Student: The target is YgaC, an uncharacterized protein from Escherichia coli O6:H1: MYLRPDEVARVLEKVGFTVDVVTQKAYGYRRGENYVYVNREARMGRTALVIHPTLKERSSTLAEPASDIKTCDHYQQFPLYLAGERHEHYGIPHGFSSRVALERYLNGLFGEAS

The starting antibody Fv is: VH: QVQLQESGPGLVKPSETLSLTCTVSGFSFSGYSYHWVRQAPGKGLEWLGVIFSDGDTLYNTPFTSRLTISVDTSKNQFSLKLSSVTAADTAVYYCARGKNLSADHWGQGTLVTVSS VL: EIVLTQSPDFQSVTPKEKVTITCRASQSVLSILHWYQQKPDQSPKLLIKHANKLQSGIPSRFSGSGSGTDFTLTINSLEAEDAATYYCQQIVGNDPTFGQGTKLEIK

Folding the sequences together gives this model.
Amino acid sequence: MYLRPDEVARVLEKVGFTVDVVTQKAYGYRRGENYVYVNREARMGRTALVIHPTLKERSSTLAEPASDIKTCDHYQQFPLYLAGERHEHYGIPHGFSSRVALERYLNGLFGEAS
Amino acid sequence: QVQLQESGPGLVKPSETLSLTCTVSGFSFSGYSYHWVRQAPGKGLEWLGVIFSDGDTLYNTPFTSRLTISVDTSKNQFSLKLSSVTAADTAVYYCARGKNLSADHWGQGTLVTVSS
Amino acid sequence: EIVLTQSPDFQSVTPKEKVTITCRASQSVLSILHWYQQKPDQSPKLLIKHANKLQSGIPSRFSGSGSGTDFTLTINSLEAEDAATYYCQQIVGNDPTFGQGTKLEIK
Repeated sequence: MYLRPDEVARVLEKVGFTVDVVTQKAYGYRRGENYVYVNREARMGRTALVIHPTLKERSSTLAEPASDIKTCDHYQQFPLYLAGERHEHYGIPHGFSSRVALERYLNGLFGEAS
Repeated sequence: QVQLQESGPGLVKPSETLSLTCTVSGFSFSGYSYHWVRQAPGKGLEWLGVIFSDGDTLYNTPFTSRLTISVDTSKNQFSLKLSSVTAADTAVYYCARGKNLSADHWGQGTLVTVSS
Repeated sequence: EIVLTQSPDFQSVTPKEKVTITCRASQSVLSILHWYQQKPDQSPKLLIKHANKLQSGIPSRFSGSGSGTDFTLTINSLEAEDAATYYCQQIVGNDPTFGQGTKLEIK
């Protein structure tokens, strides 16, 4: 069972991300130049973490994404998905089953907070 | 400058429906959340519910069977209907607007009394 | 449901004193907690969002801190106009909820 959105956000705060925006669909978290979203609509073991599309290849060395993309008009720090009908913003979704696995992933992707 | 103003009857009979409208002026309606909050005399704030500009709603759990919030984006208005009221629903009712689910602008409030 | 418990419920304070109000959540609300001020016969006013981000136009004597379950609103050098009731609010749970309020009066 994947971590819920609030559990993902808790780990993000633990590793040094701070909340930037809160909407009904998303939490936006920032650490320096790094930005991630948490999909608040993820429920019952669905994917909650969404990373920037430019990180897709590096991220694939650390974890398998849940799908190729997740679109949402609330991901305003991320690029627009122009191939789609609505031209919404998008990122790469991931699900994690434990806080330890997520913390390891975030440290691997973004480096340890210092 | 954003202004919110509640309107509706100040007196409602028990078992009837309390109906209020909030008019939002001086700003675009889209991109925000729109809240109803009430305060019984001498008591604290009680969140009732929120409607988003796309029409999605979230209601405080005790009110889910009695509360309807709706929006008319063409008039920059959102409204509250609370059915089957009792004296316990007597309160000042506030409408509010927020970004990121924080309520950064509030109406002046309107007292609604539930009395025979 | 996430319950917010404020402390104290009421405090009589002297101008220029440092005042501390606490808010405890029954479960973690991350750093996503807001503080409101309500002066007598007025609408609430947002002071601080996301635990520590002071709203534009709010005097710098107000500050917020905390994360998880324990949060603090601090007023450095209280002024007479700060007599009001203060509420914390969380928006992380399914139902946004307010604390019960802390009333400050001037001695």

Which site are we considering?

Tutor: It includes a strand from Val19 to Thr23, nearby Tyr27 and Tyr29, a helix bearing Asp6, Arg10 and Glu13, and loop residues such as Gln24, Lys25, Arg40 and Asp73. Antibody residues are marked VH or VL and numbered sequentially along each chain; unmarked residues are the target's. Every structure and outcome here is computed, with no experimental confirmation.

Student: The first design has VH Asn100Gly and VL Ile32Met. What happens?

Tutor: The old residues have no assignable contacts, because the starting antibody cannot be placed reliably. With the swaps, predicted binding is greatly improved, and this becomes the parent sequence. VL Met32, in CDR-L1, lies against Val19, Val22, Tyr27 and Tyr29, while VH Gly100, in CDR-H3, skims the strand. Flexible methionine probably suits that hydrophobic patch and glycine may allow a close approach, but their contributions cannot be separated.

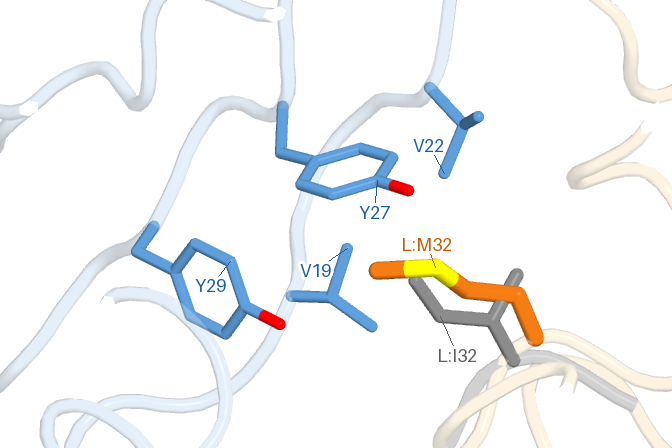
VL Ile32Met beside Val19, Val22, Tyr27 and Tyr29, with the old side chain gray, the new one orange and target residues blue. Each close-up shows one of several predicted models, with close polar atoms joined by dashes; only those that persist from model to model count as bonds in the text.

Student: What about VH Lys99Tyr with VH Leu101Ser?

Tutor: VH Lys99 only grazes Val21, whereas VH Leu101 rests against Val22 and Thr23 and forms a backbone-to-backbone hydrogen bond with Val22. Predicted binding is sharply reduced. No reliable pose remains, so blaming lost leucine packing or added tyrosine bulk is conjecture.

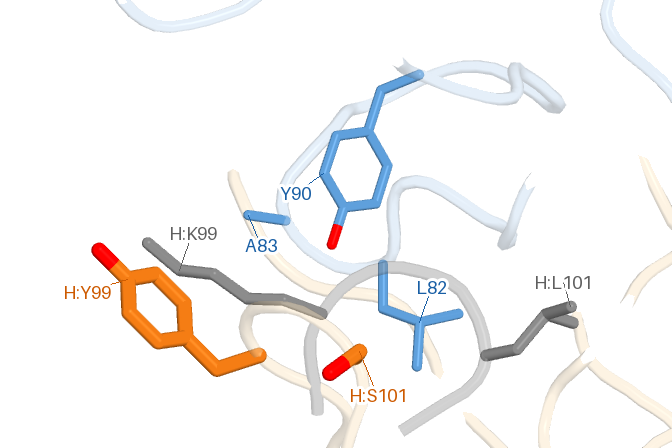
VH Lys99Tyr and VH Leu101Ser near Leu82, Ala83 and Tyr90, with the old binder overlaid on the new pose.

Student: Suppose VH Leu101Ser comes with VL Val92Phe instead.

Tutor: The leucine sits on the strand, and VL Val92, in CDR-L3, hydrogen-bonds to Arg40 through its backbone. This design has reduced predicted binding. Both backbone bonds survive and VL Phe92 meets Asp6, but VH Ser101 no longer covers Val22 and Thr23. Serine is probably too small and polar there.

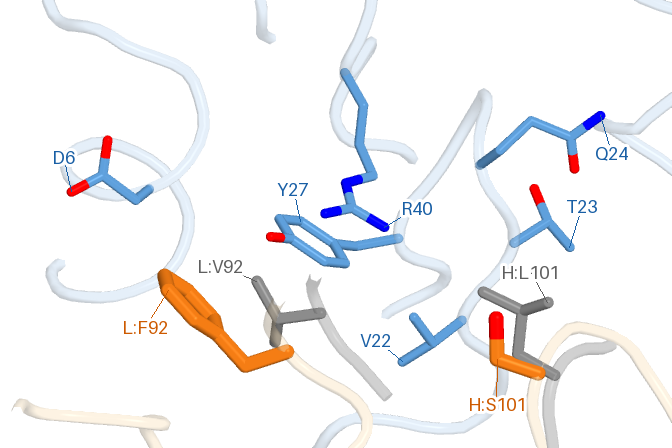
VH Leu101Ser and VL Val92Phe with Asp6, Val22, Thr23 and Arg40.

Student: How do VH Gly100Phe, VL Leu30Asp and VL Met32Phe fare?

Tutor: The glycine skims the strand, the leucine touches Asp6, Arg10 and Tyr27, and the methionine covers the hydrophobic patch. Predicted binding is greatly reduced, and the antibody has no dependable placement. The rings may crowd the strand, or the aspartate may repel Asp6.

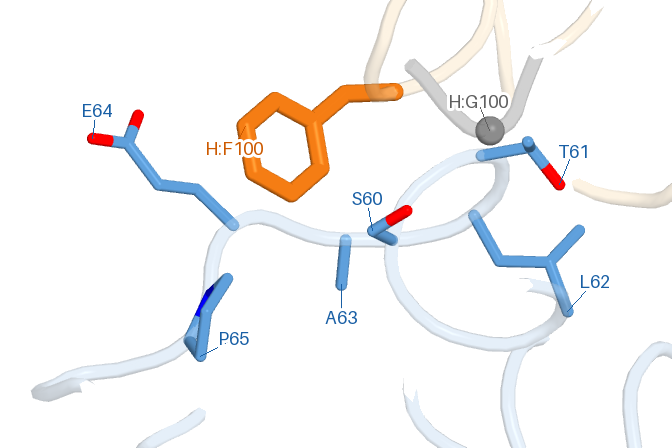
VH Gly100Phe near Ser60 through Pro65, with the old binder overlaid on the new pose.

Student: And VL His50Ile with VL Lys53His, in CDR-L2?

Tutor: VL His50 touches Val19 and Asp20, and VL Lys53 hydrogen-bonds to the Val19 backbone. Predicted binding is essentially unchanged, so the parent sequence stays. VL Ile50 still meets Val19, while VL His53 merely brushes Thr18, suggesting that the lysine's bond is dispensable.

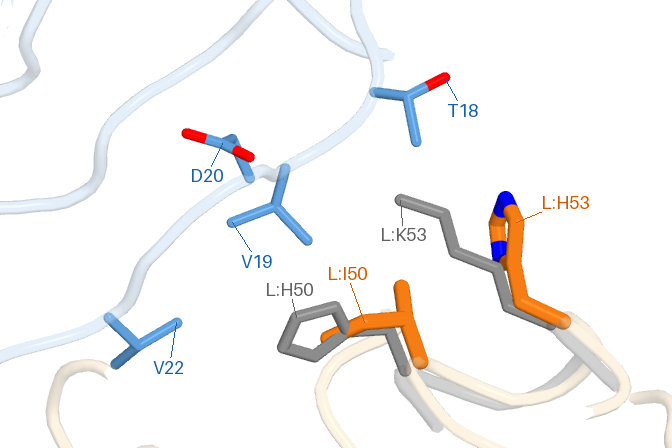
VL His50Ile and VL Lys53His beside Thr18, Val19 and Asp20.

Student: What if VH Ser53Pro joins VH Lys99Tyr and VH Leu101Ser?

Tutor: VH Ser53 grazes Gln76, the lysine grazes Val21, and the leucine covers Val22 and Thr23. Predicted binding is severely reduced. With no trustworthy pose, contacts cannot explain it, though proline evidently does not rescue the other two swaps.

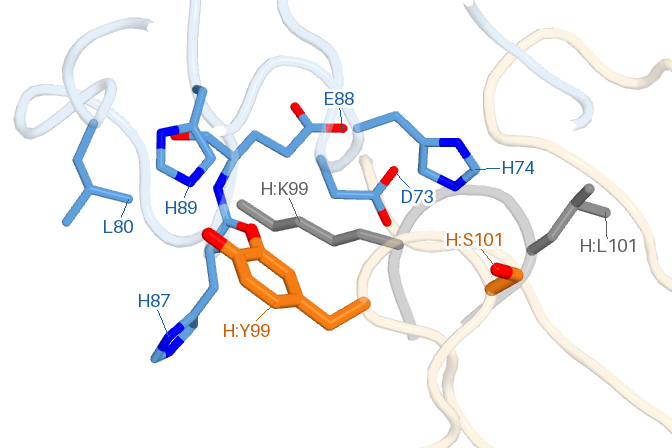
VH Lys99Tyr and VH Leu101Ser near Asp73, His74 and Glu88, with the old binder overlaid on the new pose.

Student: What comes of VL Lys53Thr with VL Val92Phe?

Tutor: The lysine bonds to the Val19 backbone, and the valine's backbone bonds to Arg40. Predicted binding is slightly improved, and both swaps enter the parent sequence. VL Thr53 makes no lasting contact, while VL Phe92 keeps the Arg40 bond and leans on Asp6 and Tyr27. The ring's added surface may outweigh some lost CDR-L1 packing on Tyr27 and Tyr29, but neither swap is isolated.

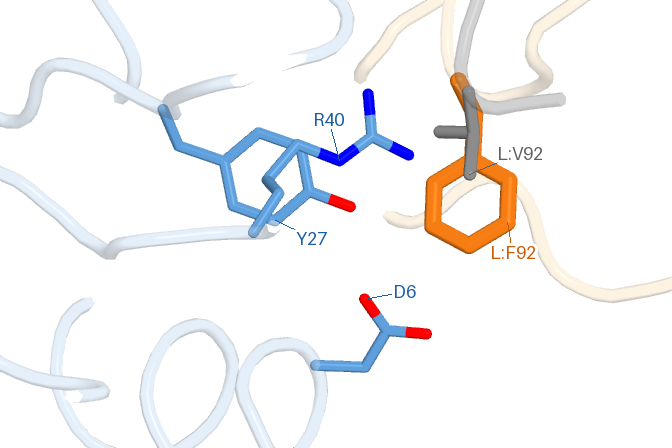
VL Val92Phe beside Asp6, Tyr27 and Arg40.

Student: How about VL Ser31His, VL Met32Tyr and VL His50Tyr?

Tutor: The serine hydrogen-bonds to Glu13, the methionine touches Val22 and Tyr27, and the histidine bonds to the Val19 backbone while touching Val19 and Asp20. Predicted binding is about unchanged, and nothing carries forward. VL His31 keeps the Glu13 bond, both tyrosines cover Val19 and Val22, and VL Tyr32 bonds to Tyr29. However, VH Leu101 loses its packing against Val22, so gains and losses may cancel.

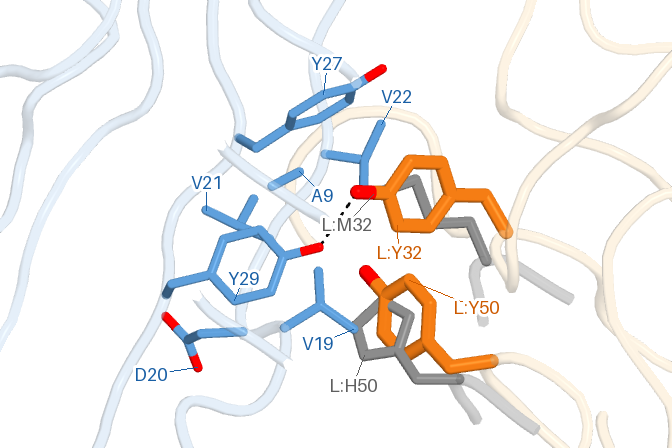
VL Met32Tyr and VL His50Tyr with Val19, Val22, Tyr27 and Tyr29.

Student: And VL Ser28Glu, VL His50Val and VL Asn94Tyr?

Tutor: The serine hydrogen-bonds to Arg10, the histidine engages Val19 and Asp20, and the asparagine hardly reaches Gln24. Slightly improved predicted binding makes this the parent sequence. VL Glu28 lies against Arg10, VL Val50 retains Val19 packing, and VL Tyr94 rests on Gln24 and Arg40 while bonding to the Gln24 backbone. Tyrosine's reach and glutamate's complementary charge could both help.

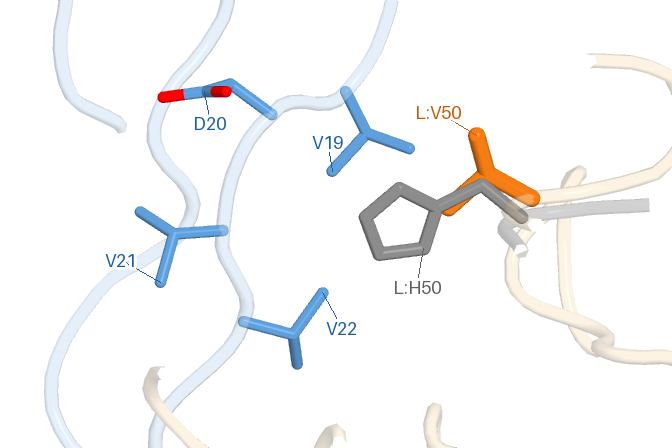
VL His50Val beside the strand from Val19 to Val22.

Student: What do VL Met32Ile and VL Phe92His do?

Tutor: The methionine covers Val19, Val22 and Tyr27; the phenylalanine touches Asp6 and bonds to Arg40 through its backbone. Predicted binding is reduced. VL His92 adds hydrogen bonds to Asp6 and Tyr27, but VL Ile32 misses Val19, and CDR-H2 loses bonds to His74 and Gln76. The shorter, branched isoleucine may fit the patch less well.

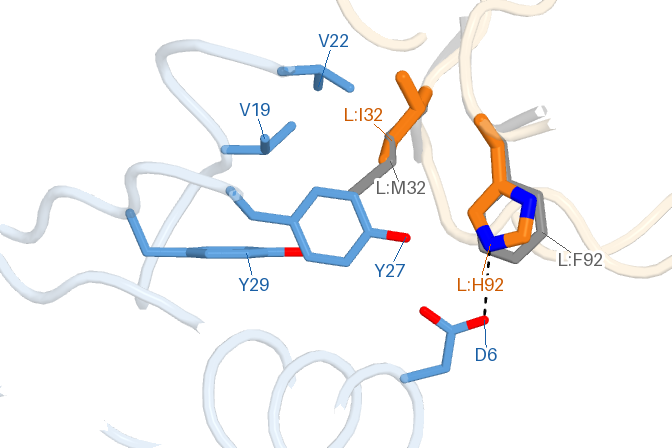
VL Met32Ile and VL Phe92His with Asp6, Val19, Val22 and Tyr27.

Student: What about VH Phe52Tyr and VH Asp54Thr, in CDR-H2?

Tutor: VH Phe52 rests on Thr23 and Gln24. VH Asp54 forms a salt bridge with Lys25 and bonds to His74, but sits against the similarly charged Asp73. Predicted binding is roughly unchanged, so the parent sequence stands. VH Tyr52 bonds to Gln24 and VH Thr54 to Asp73, perhaps offsetting the lost salt bridge and VL Tyr94's lost hold on Gln24.

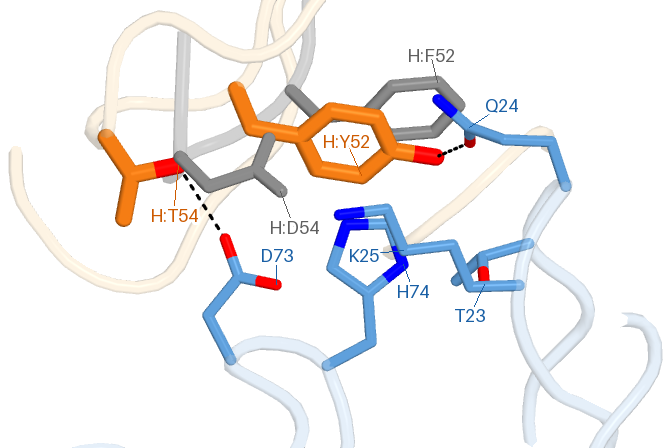
VH Phe52Tyr and VH Asp54Thr with Gln24, Lys25, Asp73 and His74.

Student: Suppose VH Asp56Asn accompanies VL Met32Ile.

Tutor: VH Asp56 also forms a salt bridge with Lys25, and the methionine spans the hydrophobic patch. Here predicted binding is greatly reduced. Neutral VH Asn56 only brushes Lys25 and Asp73, and VL Ile32 loses Val19. Both the missing charge pair and the poorer packing plausibly contribute.

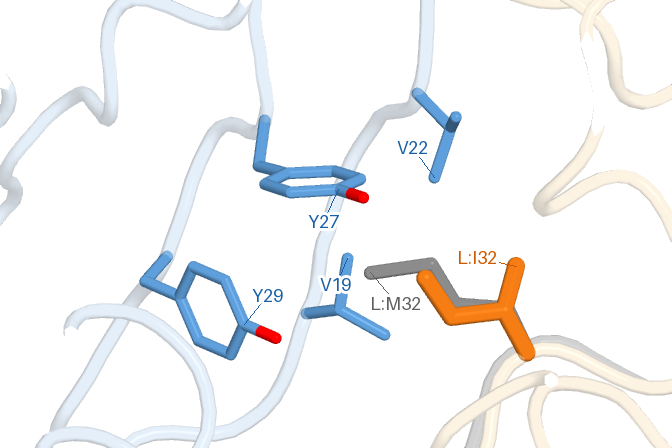
VL Met32Ile beside Val19, Val22, Tyr27 and Tyr29.

Student: And VL Glu28Ser with VL Met32Ile?

Tutor: The glutamate touches Arg10, and the methionine touches Val19, Val22 and Tyr27. Predicted binding is sharply reduced. VL Ser28 has no persistent contact and VL Tyr94 lets go of Gln24, yet VL Ile32 keeps all three partners. The contacts do not readily explain so large a drop.

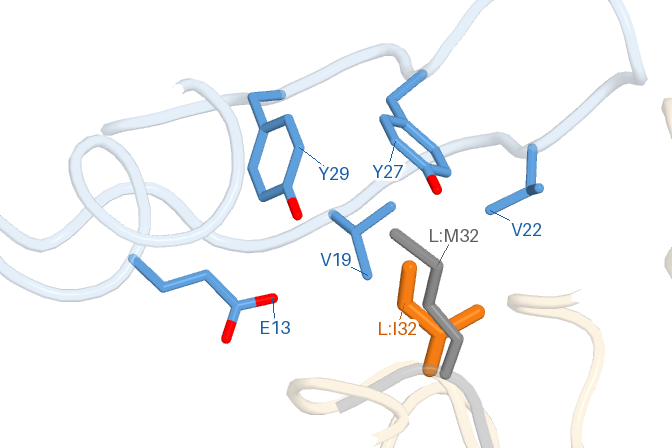
VL Met32Ile with Glu13, Val19, Val22 and Tyr27.

Student: How does a design with VH Leu58Gln, VL Ser31Arg and VL Tyr94Trp compare?

Tutor: The leucine touches Gln24, the serine bonds to Glu13, and the tyrosine engages Gln24 and Arg40. It shows reduced predicted binding. VH Gln58 still meets Gln24 and VL Arg31 gains a salt bridge with Glu13, but VL Trp94 loses the Gln24 backbone bond and Arg40 packing. That may matter, as may lost CDR-H2 bonds to His74 and Gln76.

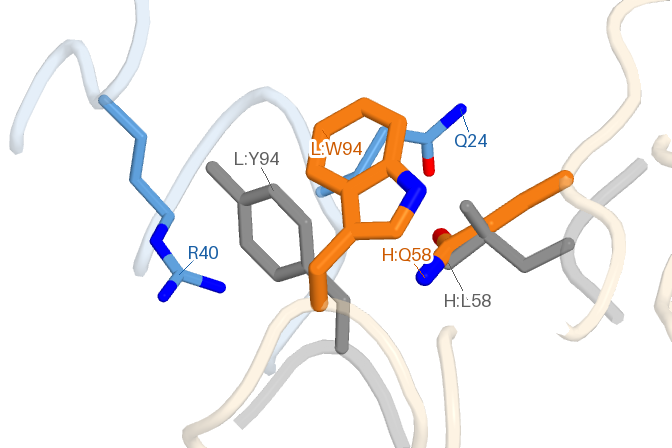
VL Tyr94Trp and VH Leu58Gln beside Gln24 and Arg40.

Student: What happens with VH Ser53Pro and VL Val50His?

Tutor: In this parent sequence the serine hydrogen-bonds to Gln76, and the valine touches Val19. Predicted binding is probably reduced. VL His50 regains its Val19 backbone bond and Asp20 contact, but VL Met32 loses Val19. VH Pro53, lacking a hydroxyl, simply rests on Gln76. Either loss could count.

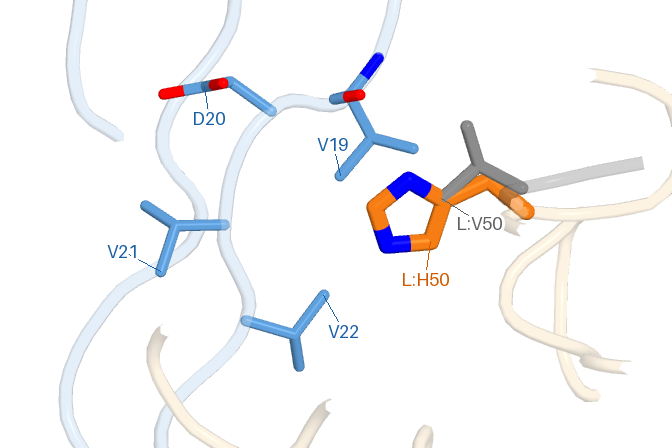
VL Val50His beside the strand from Val19 to Val22.

Student: And VH Asp56Ser, VL Met32Ile and VL Phe92Tyr?

Tutor: The aspartate pairs with Lys25, the methionine covers the patch, and the phenylalanine meets Asp6 and Arg40. Together the swaps leave predicted binding reduced. VL Tyr92 adds a hydrogen bond to Asp6, apparently too little to compensate as VH Ser56 gives up the salt bridge and VL Ile32 misses Val19.

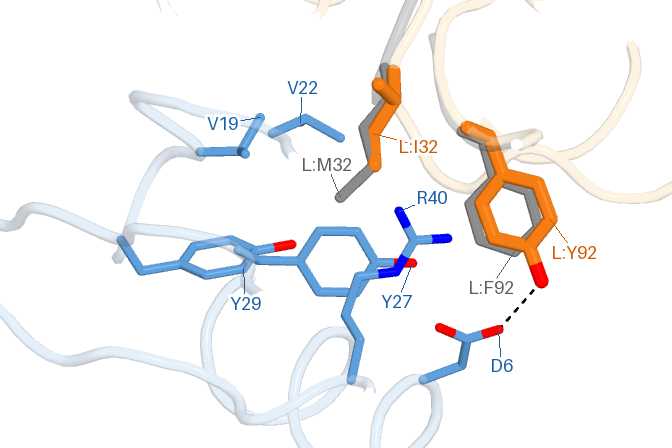
VL Met32Ile and VL Phe92Tyr with Asp6, Val19, Tyr27 and Arg40.

Student: How about VL Leu30Arg with VL Tyr94Thr?

Tutor: The leucine lies against Arg10, and the tyrosine holds Gln24 and Arg40. Predicted binding is greatly reduced. VL Arg30 gains a salt bridge with Glu13 and bonds to Tyr29 and the Asp6 backbone, but puts positive charge beside Arg10, and VL Ser31 loses its Glu13 bond. VL Thr94 makes no stable contact. Repulsion and lost reach are both plausible causes.

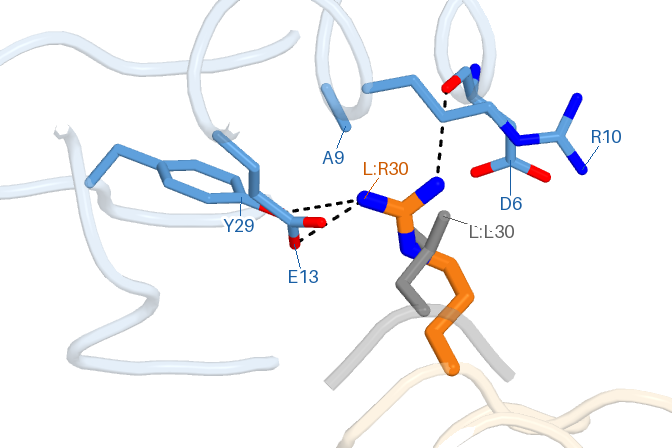
VL Leu30Arg among Asp6, Ala9, Arg10, Glu13 and Tyr29.

Student: What of VH Gly31Leu, VH Asp54Arg and VL Tyr94Asn?

Tutor: The glycine grazes Gln76, the aspartate meets Lys25, Asp73 and His74, and the tyrosine holds Gln24 and Arg40. Predicted binding is about unchanged, and the parent sequence is kept. VH Leu31 and VL Asn94 make only glancing contact, and both Lys25 salt bridges disappear. VH Arg54 may compensate by lying against the oppositely charged Asp73 and bonding to the backbones of Arg86 and His87.

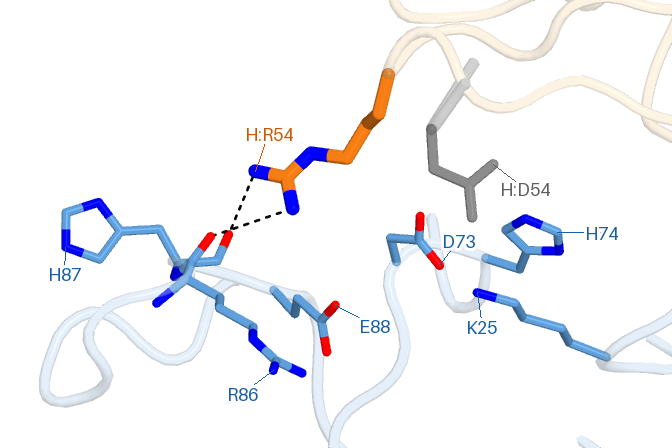
VH Asp54Arg with Lys25, Asp73, Arg86 and His87.

Student: Which design is best overall?

Tutor: The one carrying VH Asn100Gly and the VL swaps Ser28Glu, Ile32Met, His50Val, Lys53Thr, Val92Phe and Asn94Tyr. Its predicted binding is greatly improved over the start, and its interface is modelled with confidence. Its sequence is: VH: QVQLQESGPGLVKPSETLSLTCTVSGFSFSGYSYHWVRQAPGKGLEWLGVIFSDGDTLYNTPFTSRLTISVDTSKNQFSLKLSSVTAADTAVYYCARGKGLSADHWGQGTLVTVSS VL: EIVLTQSPDFQSVTPKEKVTITCRASQEVLSMLHWYQQKPDQSPKLLIKVANTLQSGIPSRFSGSGSGTDFTLTINSLEAEDAATYYCQQIFGYDPTFGQGTKLEIK

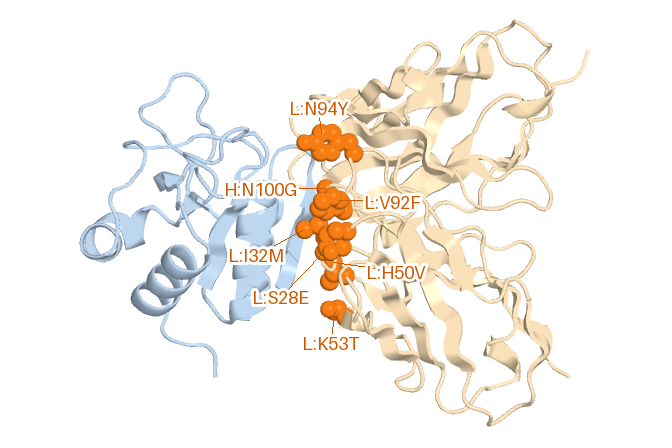
The final complex, with the target pale blue, the binder pale orange and side chains that differ from the start as orange spheres.

Student: So what does this target want from a binder?

Tutor: The predictions favor hydrophobic cover for the strand and Tyr27, supplied by VL Met32, VL Val50, VL Ile91 and VH Leu101, with tiny VH Gly100 alongside. VL position 50 accepts several side chains, and tyrosine at VL position 32 is tolerated in one combination.

Around that core, they favor aromatic VL Phe92 and VL Tyr94 against Asp6, Gln24 and Arg40, with VL Glu28 and VL Leu30 on Arg10 and VL Ser31 bonding to Glu13. In CDR-H2, VH Phe52 and VH Leu58 cover Gln24, VH Ser53 bonds to Gln76, and VH Asp54 and VH Asp56 pair with Lys25. Those salt bridges and VL Tyr94 seem replaceable when other contacts compensate.

The predictions disfavor serine at VH position 101, isoleucine at VL position 32, a charge at VL position 30, a neutral residue at VH position 56 and rings at VH positions 99 and 100. Each appears only alongside other swaps, so these are patterns rather than isolated effects.